The binder covers a largely helical surface of a NUDIX hydrolase from Halosimplex. Arginines, histidines and leucines line the helices there, and nearby loops add exposed backbone and acidic side chains. Every structure and binding outcome below comes from a model, and none has been measured.

The target sequence: MTDEETRADRKERYHRVLRTVALNTGGAQHPGCRPYQIRLILCAHANLPVDGVERSVRAAVENDDLYRWTDGEGRERLTLATKPDLRGVAVYWAERGDQQRLESANRAIREVREDTGLPGKR

The starting antibody Fv: VH: EVQLVESGGGLVQPGGSLRLSCAASGFTLIKSAIHWVRQAPGKGLEWVAYIFGYKSYTSYADSVKGRFTISADTSKNTAYLQMNSLRAEDTAVYYCARTVSVGELGPGGYAYYYFDYWGQGTLVTVSS VL: DIQMTQSPSSLSASVGDRVTITCRASQSISLYLAWYQQKPGKAPKLLIYSVSNLASGVPSRFSGSRSGTDFTLTISSLQPEDFATYYCQQSYSDPYTFGQGTKVEIK

In silico complex, binder last:
């Protein structure tokens, strides 16, 4: 396989990871995607290699595209690093009265780098 | 309540340009993907393009590559389809549609690129 | 690109009939198939997602199944409101292609 093809595959997988997290979160009721959901959708159903998907998840956390956190039941969760989605995390902790984790979520919200997404940007 | 409203359709000469808008409410565009799907008179559905609002990832059908550009303004919660070098075969009703989210599916459902909400469509006619 | 071949292109049926529409993917798409219903002058409406899960508000007379790359939409007892055009759509990878459609007409 050429290096060009391999780079394209990694970019596509990374994008699919971000979309999967974004589409499988919804406010305080679904404040973050669990890693098993990502594996189910991308590995079991879409037949992508588990190791590759896990590398893309780690890269997304390192790049601050995903916020990784542990819920009140000790389960790992991933949330797209946008103000709306991170507010769902903050609401989750506010409803549970956990002030330390609420402040951690609020800090993550303040640190979101705004992406313009404006027409014609490129 | 989730709503999508298309606008900007009309009559245009071949080779002309037109910009369609898809105004979204009830969900945030940056979290979601917006698709354009068209339907020529008396014909079936044809997928045209999508944009994923986060970092503006895009994809296009081969039939429109190089002529159409999809974009989004997340501050206005609106997606756009810029259509250039229009041809008679681009005549269609243009729908914008959103992908499902986990909150819109039943228990145990998974969201993945299914179009749960559609606009009512806007007609584009390319004719001399 | 993944091609979705739908058959038949049209059919005539009576109220109460069992109706079956098929859709074939040109390659494996796992469970990433949806069915849409469209009535004249209206936008499509999501009917079934992930092969067999009914969308909200869809009557239980609708069902979906898969055998390999062949997918089936079944209406167990056709009702007057079911006369429409039906489309399958793969959601496995872009471009997210549709079948050509099946028009269900009253006999």
């Amino acid at each position: 396989m050429t290096d060009e093809e391999t780079r394209a595959d990694r970019k596509e997988r990374y994008h699919r990871v971000l979309r999967t997290v974004a589409l499988n979160t919804g406010g305080a009721q679904h404040p973050g995607c669990r890693p098993y959901q990502i594996r189910l959708i991308l590995c079991a159903h879409a037949n992508l290699p588990v190791d590759g998907v896990e590398r893309s998840v780690r890269a997304a956390v390192e790049n601050d595209d995903l916020y990784r956190w542990t819920d009140g039941e000790g389960r790992e969760r991933l949330t797209l690093a946008t103000k709306p989605d991170l507010r769902g995390v903050a609401v989750y902790w506010a409803e549970r009265g956990d002030q330390q984790r609420l402040e951690s979520a609020n800090r993550a919200i303040r640190e979101v780098r705004e992406d313009t997404g404006l027409p014609g940007k490129r | 309540e989730v709503q999508l409203v298309e606008s900007g359709g009309g009559l245009v000469q071949p080779g002309g340009s037109l910009r369609l808008s898809c105004a979204a409410s009830g969900f945030t565009l940056i979290k979601s993907a917006i698709h354009w799907v068209r339907q020529a008179p008396g014909k079936g559905l044809e997928w045209v393009a999508y944009i994923f609002g986060y970092k503006s990832y895009t994809s296009y059908a081969d039939s429109v590559k190089g002529r159409f550009t999809i974009s989004a303004d997340t501050s206005k919660n609106t997606a756009y389809l810029q259509m250039n070098s229009l041809r008679a075969e681009d005549t269609a009703v243009y729908y914008c549609a959103r992908t499902v989210s986990v909150g819109e599916l039943g228990p145990g459902g998974y969201a993945y690129y299914y179009f749960d909400y559609w606009g009512q469509g806007t007609l584009v006619t390319v004719s001399s | 690109d993944i091609q979705m071949t739908q058959s038949p292109s049209s059919l005539s049926a009576s109220v109460g009939d069992r109706v079956t529409i098929t859709c074939r993917a040109s390659q494996s798409i796992s469970l990433y198939l949806a069915w849409y219903q469209q009535k004249p002058g209206k936008a499509p409406k999501l009917l079934i997602y992930s092969v067999s899960n009914l969308a909200s508000g869809v009557p239980s007379r609708f069902s979906g199944s898969r055998s390999g790359t062949d997918f089936t939409l079944t209406i167990s007892s056709l009702q007057p409101e079911d006369f429409a055009t039906y489309y399958c759509q793969q959601s496995y990878s872009d471009p997210y292609t549709f079948g050509q459609g099946t028009k269900v007409e009253i006999k």

Numbering runs sequentially along each chain, without an antibody numbering scheme. Binder residues are marked heavy-chain or light-chain, and the residues they contact are the target's. Each trial is compared with the parent, the best design so far.

Trial 1. What happens with heavy-chain K31L and Y110S? The lysine forms a salt bridge with D85, packs against A22 and hydrogen-bonds to the T25 backbone. The tyrosine rests on L40 and I41.

Prediction: The variant is inferior by the score, with no reliable pose. Leucine cannot make lysine's polar bonds and serine covers little hydrophobic surface, so either swap could be responsible.

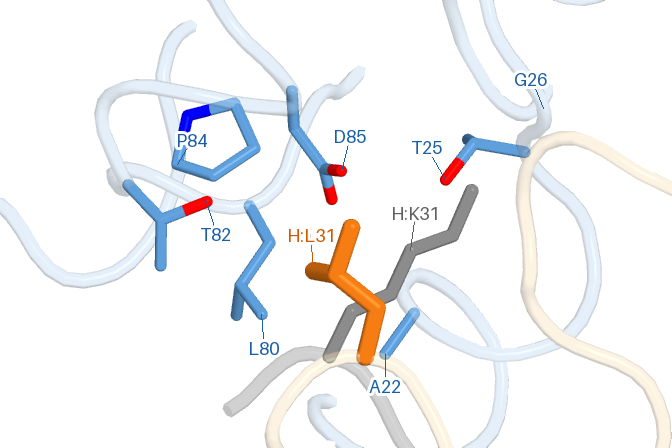
Heavy-chain K31L overlaid on the parent's pose near A22, T25 and D85, with the old side chain gray, the new one orange and target residues blue. Here and below, any dashes link polar atoms that lie close in one sampled model; some don't hold up in repeat predictions, and the text doesn't count them.

Trial 2. How do heavy-chain K55P, Y57R and Y113Q fare? The lysine pairs with D65, the first tyrosine lies against H15, and the second packs on R19 and L23 while hydrogen-bonding to R19.

Prediction: They are inferior by the score, and the model cannot place the binder confidently. Giving up a salt bridge and two aromatic rings probably costs too much.

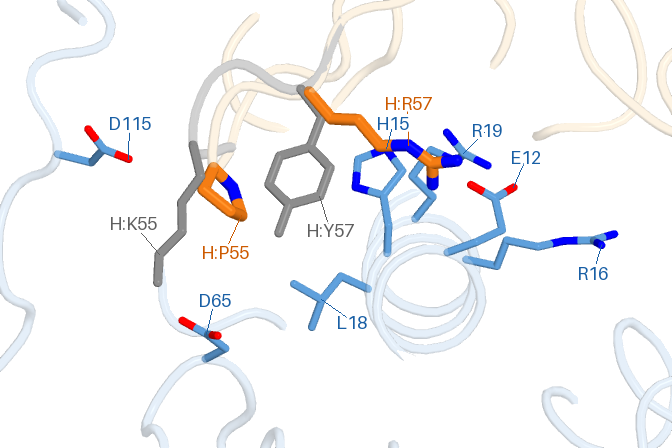
Heavy-chain Y57R and K55P overlaid on the parent's pose near H15, R19 and D65.

Trial 3. What about heavy-chain A111L with light-chain L31E? The alanine touches L23 and bonds to N24 through its backbone, while the leucine leans on H45.

Prediction: By the score this pair is inferior, and its placement is uncertain. Leucine may crowd the alanine's site, or glutamate may be a poor substitute for nonpolar packing.

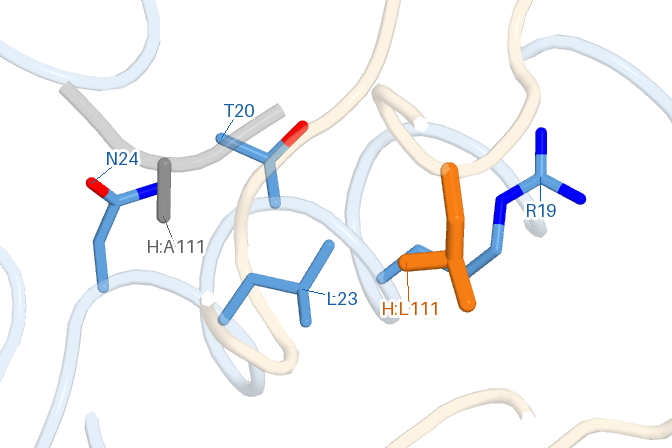
Heavy-chain A111L overlaid on the parent's pose beside L23 and N24.

Trial 4. What follows from heavy-chain Y54D and light-chain Y92F? The heavy-chain tyrosine sits against L18, L80 and T82 and hydrogen-bonds to D65. The light-chain one packs on A46 and bonds to its backbone and to R16.

Prediction: The design is inferior by the score, and no dependable pose emerges. Aspartate would put a negative charge beside D65, and phenylalanine lacks a hydroxyl for bonding. Both could hurt.

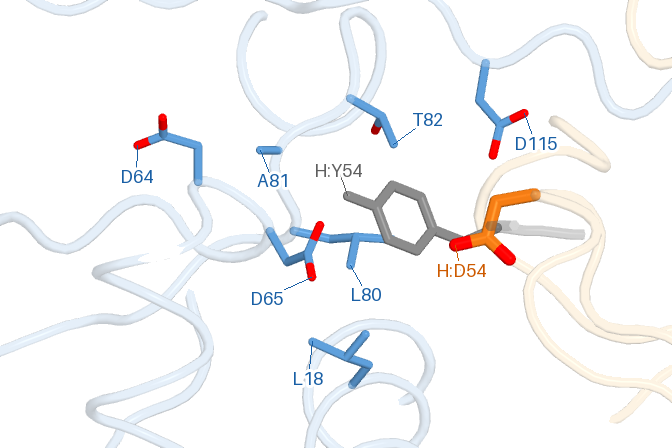
Heavy-chain Y54D overlaid on the parent's pose among L18, D65, L80 and T82.

Trial 5. What do heavy-chain F52Y and G103A do? The phenylalanine nestles among H15, L18, R19 and A22, and the glycine has no lasting target contact.

Prediction: The result is inferior by the score, with the binding geometry unresolved. The added hydroxyl may not fit, or the CDR-H3 loop may need glycine's flexibility.

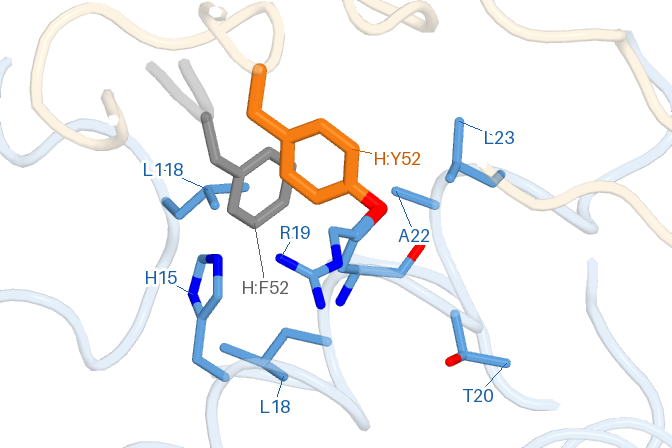
Heavy-chain F52Y near H15, L18, R19 and A22.

Trial 6. How do heavy-chain K31R, A33I and V100L compare? The lysine contacts A22, T25 and D85, the alanine makes no steady contact, and the valine grazes L23.

Prediction: This design is far superior by the score and becomes the parent. Arginine keeps the D85 salt bridge and hydrogen-bonds to the backbones of both A22 and T25. Isoleucine reaches R19 and L23, while leucine still only grazes L23. Elsewhere, heavy-chain Y57 gains contact with E12 and light-chain Y92 bonds to N47. Arginine's extra donors and isoleucine's bulk are plausible causes, though neither is tested alone.

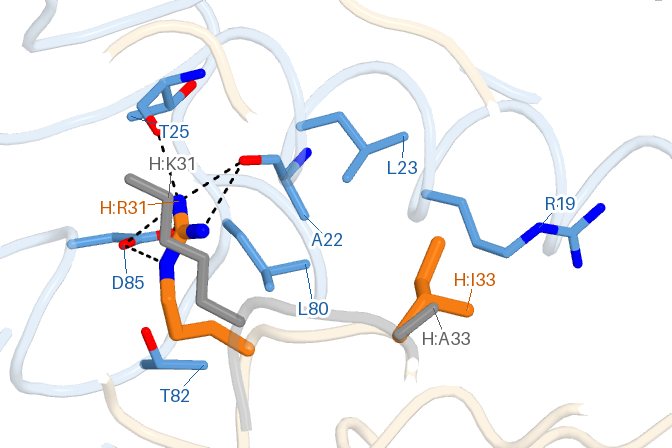
Heavy-chain K31R and A33I near R19, A22, L23, T25 and D85.

Trial 7. What comes of heavy-chain Y57W, S101T and Y110D? The first tyrosine now packs on K11, E12 and H15 and hydrogen-bonds to E12. The serine brushes L23, and the second tyrosine covers I41 and H45, bonding to the latter.

Prediction: The combination is far inferior by the score and cannot be placed reliably. Tryptophan may be too bulky, and aspartate is probably a poor partner for nonpolar I41.

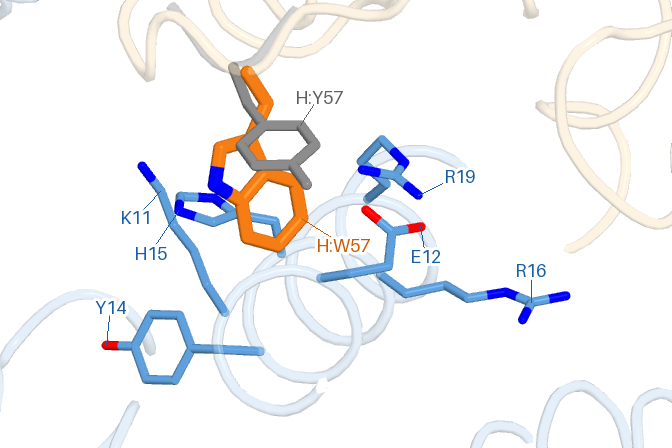
Heavy-chain Y57W overlaid on the parent's pose near K11, E12 and H15.

Trial 8. Where do heavy-chain S56Y, L100W and Y113Q lead? The serine has no steady contact, the leucine skims L23, and the tyrosine engages R19 and L23.

Prediction: They give a design far inferior by the score, without a trustworthy pose. Y113Q also appears in trial 2, which casts suspicion on losing that ring, but the two new aromatics could also cause crowding.

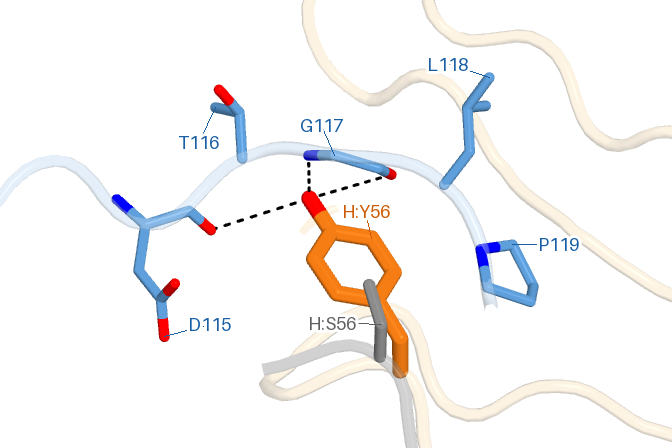
Heavy-chain S56Y near target residues D115 to P119.

Trial 9. What if three tyrosines lose their hydroxyls through heavy-chain Y54F, Y57F and Y113F? Besides packing, they hydrogen-bond to D65, E12 and R19, respectively.

Prediction: The variant is inferior by the score. All three bonds vanish. Heavy-chain F54 and F113 keep their packing, while F57 leaves K11 and E12 to lie on H15 and L18. Contacts with T82 and P84 from CDR-H1 also drop away. Rings alone seem enough to preserve a pose, with at least some of the hydroxyls adding to predicted binding.

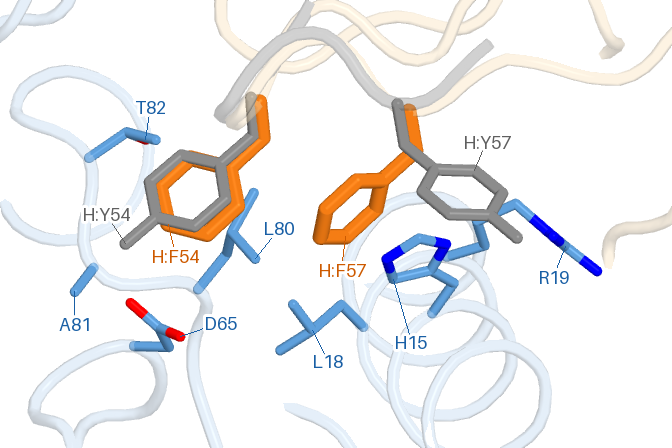
Heavy-chain Y54F and Y57F near H15, L18, D65 and L80.

Trial 10. How does heavy-chain Y57F do alongside Y110I? The first tyrosine spans K11, E12 and H15, and the second spans I41 and H45. Each makes a hydrogen bond.

Prediction: The pair comes out inferior by the score. Phenylalanine keeps only H15 and isoleucine only I41. Each site seems to suit a side chain that can both pack and bond.

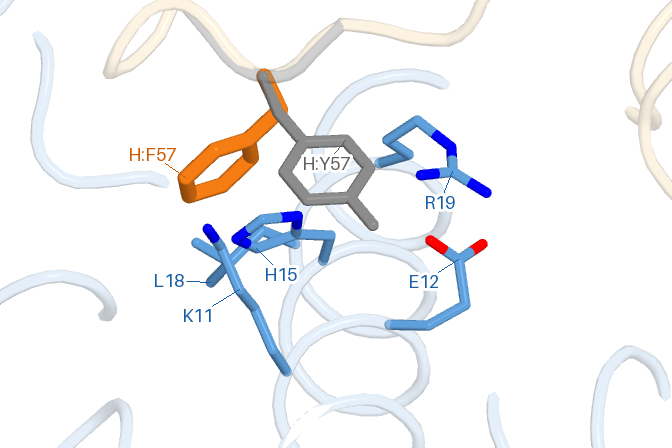
Heavy-chain Y57F near K11, E12 and H15.

Trial 11. What is the effect of heavy-chain Y54F with S101P? The tyrosine bonds to D65 amid L18, L80 and T82, and the serine lightly touches L23.

Prediction: By the score, the design is inferior. Phenylalanine packs as before but loses the D65 bond, and proline hardly meets L23. Hydrogen bonds from heavy-chain Y112 to R16 and light-chain Y92 to N47 also disappear. The missing hydroxyl, or a loop reshaped by proline, could explain it.

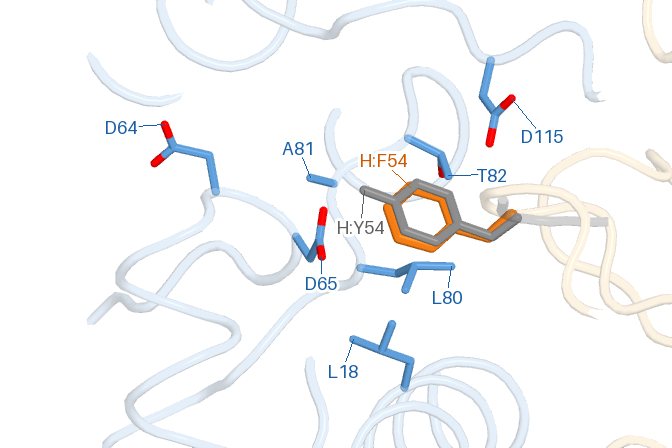
Heavy-chain Y54F among L18, D65, L80 and T82.

Trial 12. What about heavy-chain Y54L with light-chain S30R and Y32R? The heavy-chain tyrosine occupies the site beside D65. The serine bonds to the H45 backbone, and the light-chain tyrosine bonds to the I41 backbone while packing on H45 and A46.

Prediction: This set is far inferior by the score, and its pose is unsettled. Leucine cannot bond to D65, and two long, charged arginines may fit badly around H45.

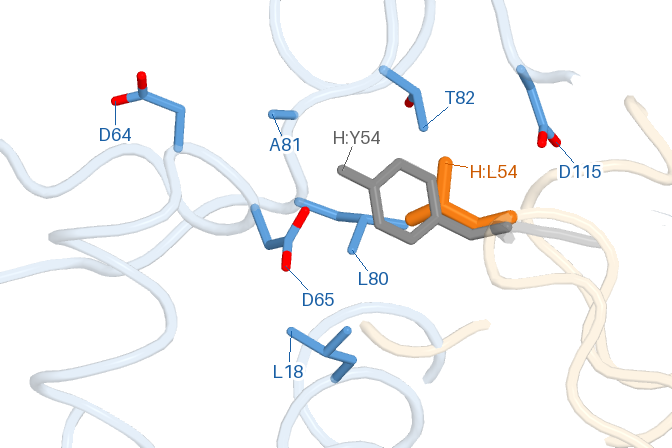
Heavy-chain Y54L overlaid on the parent's pose near L18, D65 and L80.

Trial 13. How do heavy-chain I33L, V102L and Y110D perform? The isoleucine packs on R19 and L23. The valine makes a backbone-to-backbone bond with L23 and touches N24, T25 and H30, while the tyrosine covers I41 and H45.

Prediction: They are far inferior by the score. Heavy-chain L33 keeps its contacts, and L102 keeps only the backbone bond. Aspartate scarcely reaches its neighbors, and bonds to E12 and R16 are lost elsewhere. Y110D, shared with trial 7, is a likely contributor.

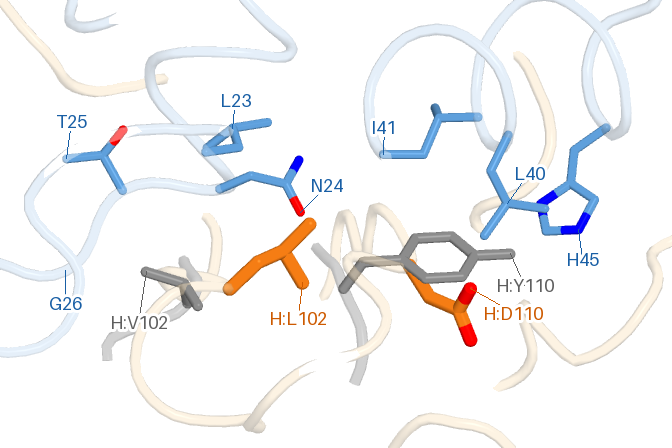
Heavy-chain V102L and Y110D near L23, N24, I41 and H45.

Trial 14. What changes with heavy-chain T99V, S101N and G109L? The threonine packs on L23, the serine just brushes it, and the glycine has no steady contact.

Prediction: The variant is superior by the score and takes over as parent. Valine stays on L23, asparagine packs there and hydrogen-bonds to the T25 backbone, and leucine grazes N24. Heavy-chain G103 gains a backbone bond with L23, although heavy-chain V102 loses its packing. The new backbone bonds may outweigh that loss, but the credit cannot be assigned to one swap.

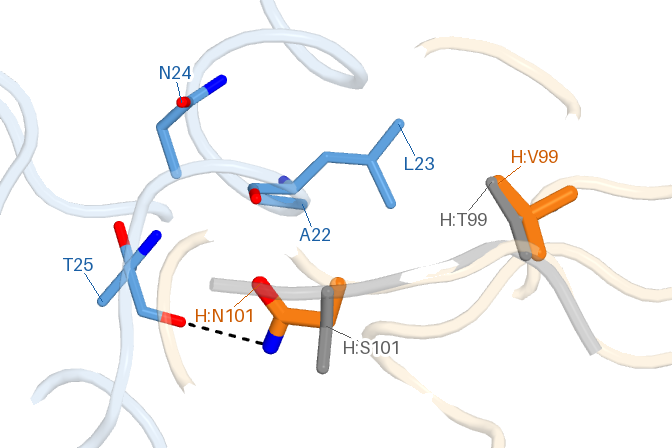
Heavy-chain S101N and T99V beside A22, L23, N24 and T25.

Trial 15. What do heavy-chain T28D and light-chain S30N bring? The threonine barely meets P84, and the serine bonds to the H45 backbone.

Prediction: The pair is superior by the score and is carried forward. Aspartate packs against P84, and asparagine keeps the backbone bond while adding packing on H45. Slightly fuller contact at either edge of the site may account for the gain.

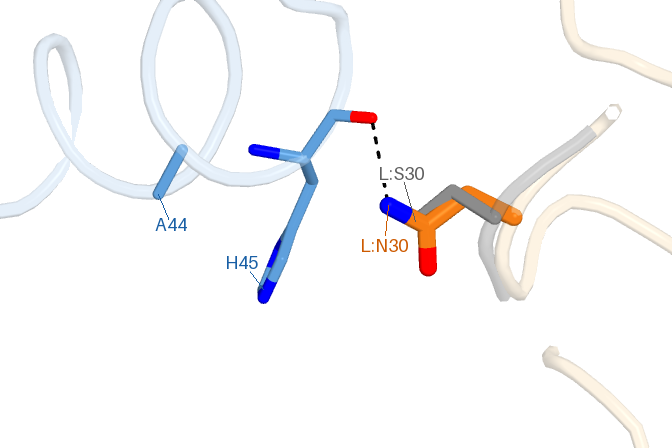
Light-chain S30N beside A44 and H45.

That design is the best overall, far superior to the start by the score and with a confidently modelled interface. It carries heavy-chain T28D, K31R, A33I, T99V, V100L, S101N and G109L, plus light-chain S30N.

The final sequence: VH: EVQLVESGGGLVQPGGSLRLSCAASGFDLIRSIIHWVRQAPGKGLEWVAYIFGYKSYTSYADSVKGRFTISADTSKNTAYLQMNSLRAEDTAVYYCARVLNVGELGPGLYAYYYFDYWGQGTLVTVSS VL: DIQMTQSPSSLSASVGDRVTITCRASQSINLYLAWYQQKPGKAPKLLIYSVSNLASGVPSRFSGSRSGTDFTLTISSLQPEDFATYYCQQSYSDPYTFGQGTKVEIK

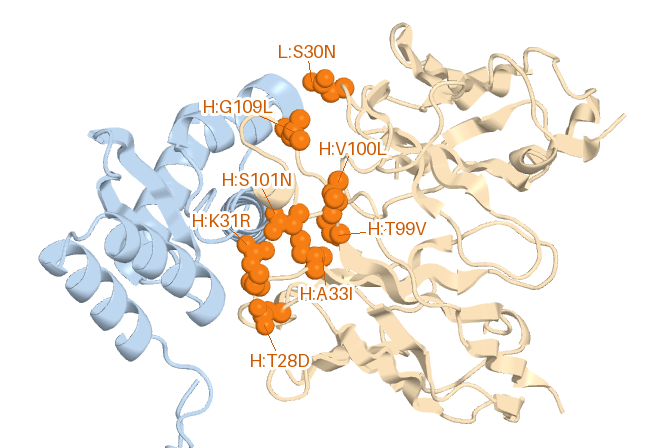
The final complex, with the target pale blue, the binder pale orange and side chains that differ from the start as orange spheres.

What does this target want? Since every trial combines swaps, the lessons for single positions are inferences. The predictions favor close packing on R19 and L23, supplied by heavy-chain I33, V99 and Y113, with heavy-chain F52 against L18 and A22. They favor hydrogen-bond donors for the exposed backbone: heavy-chain R31, which also pairs with D85, heavy-chain N101 at T25 and light-chain N30 at H45.

They also favor keeping tyrosines where nonpolar surface lies beside a polar partner: heavy-chain 54 at D65, 57 at E12, 110 at I41 and H45, and 113 at R19, along with light-chain 32 and 92 around H45 and A46. Every design that replaces one of these is inferior by the score. The predictions argue against stripping their hydroxyls, trading their rings for small or charged side chains, or giving up the positive charges that face D65 and D85.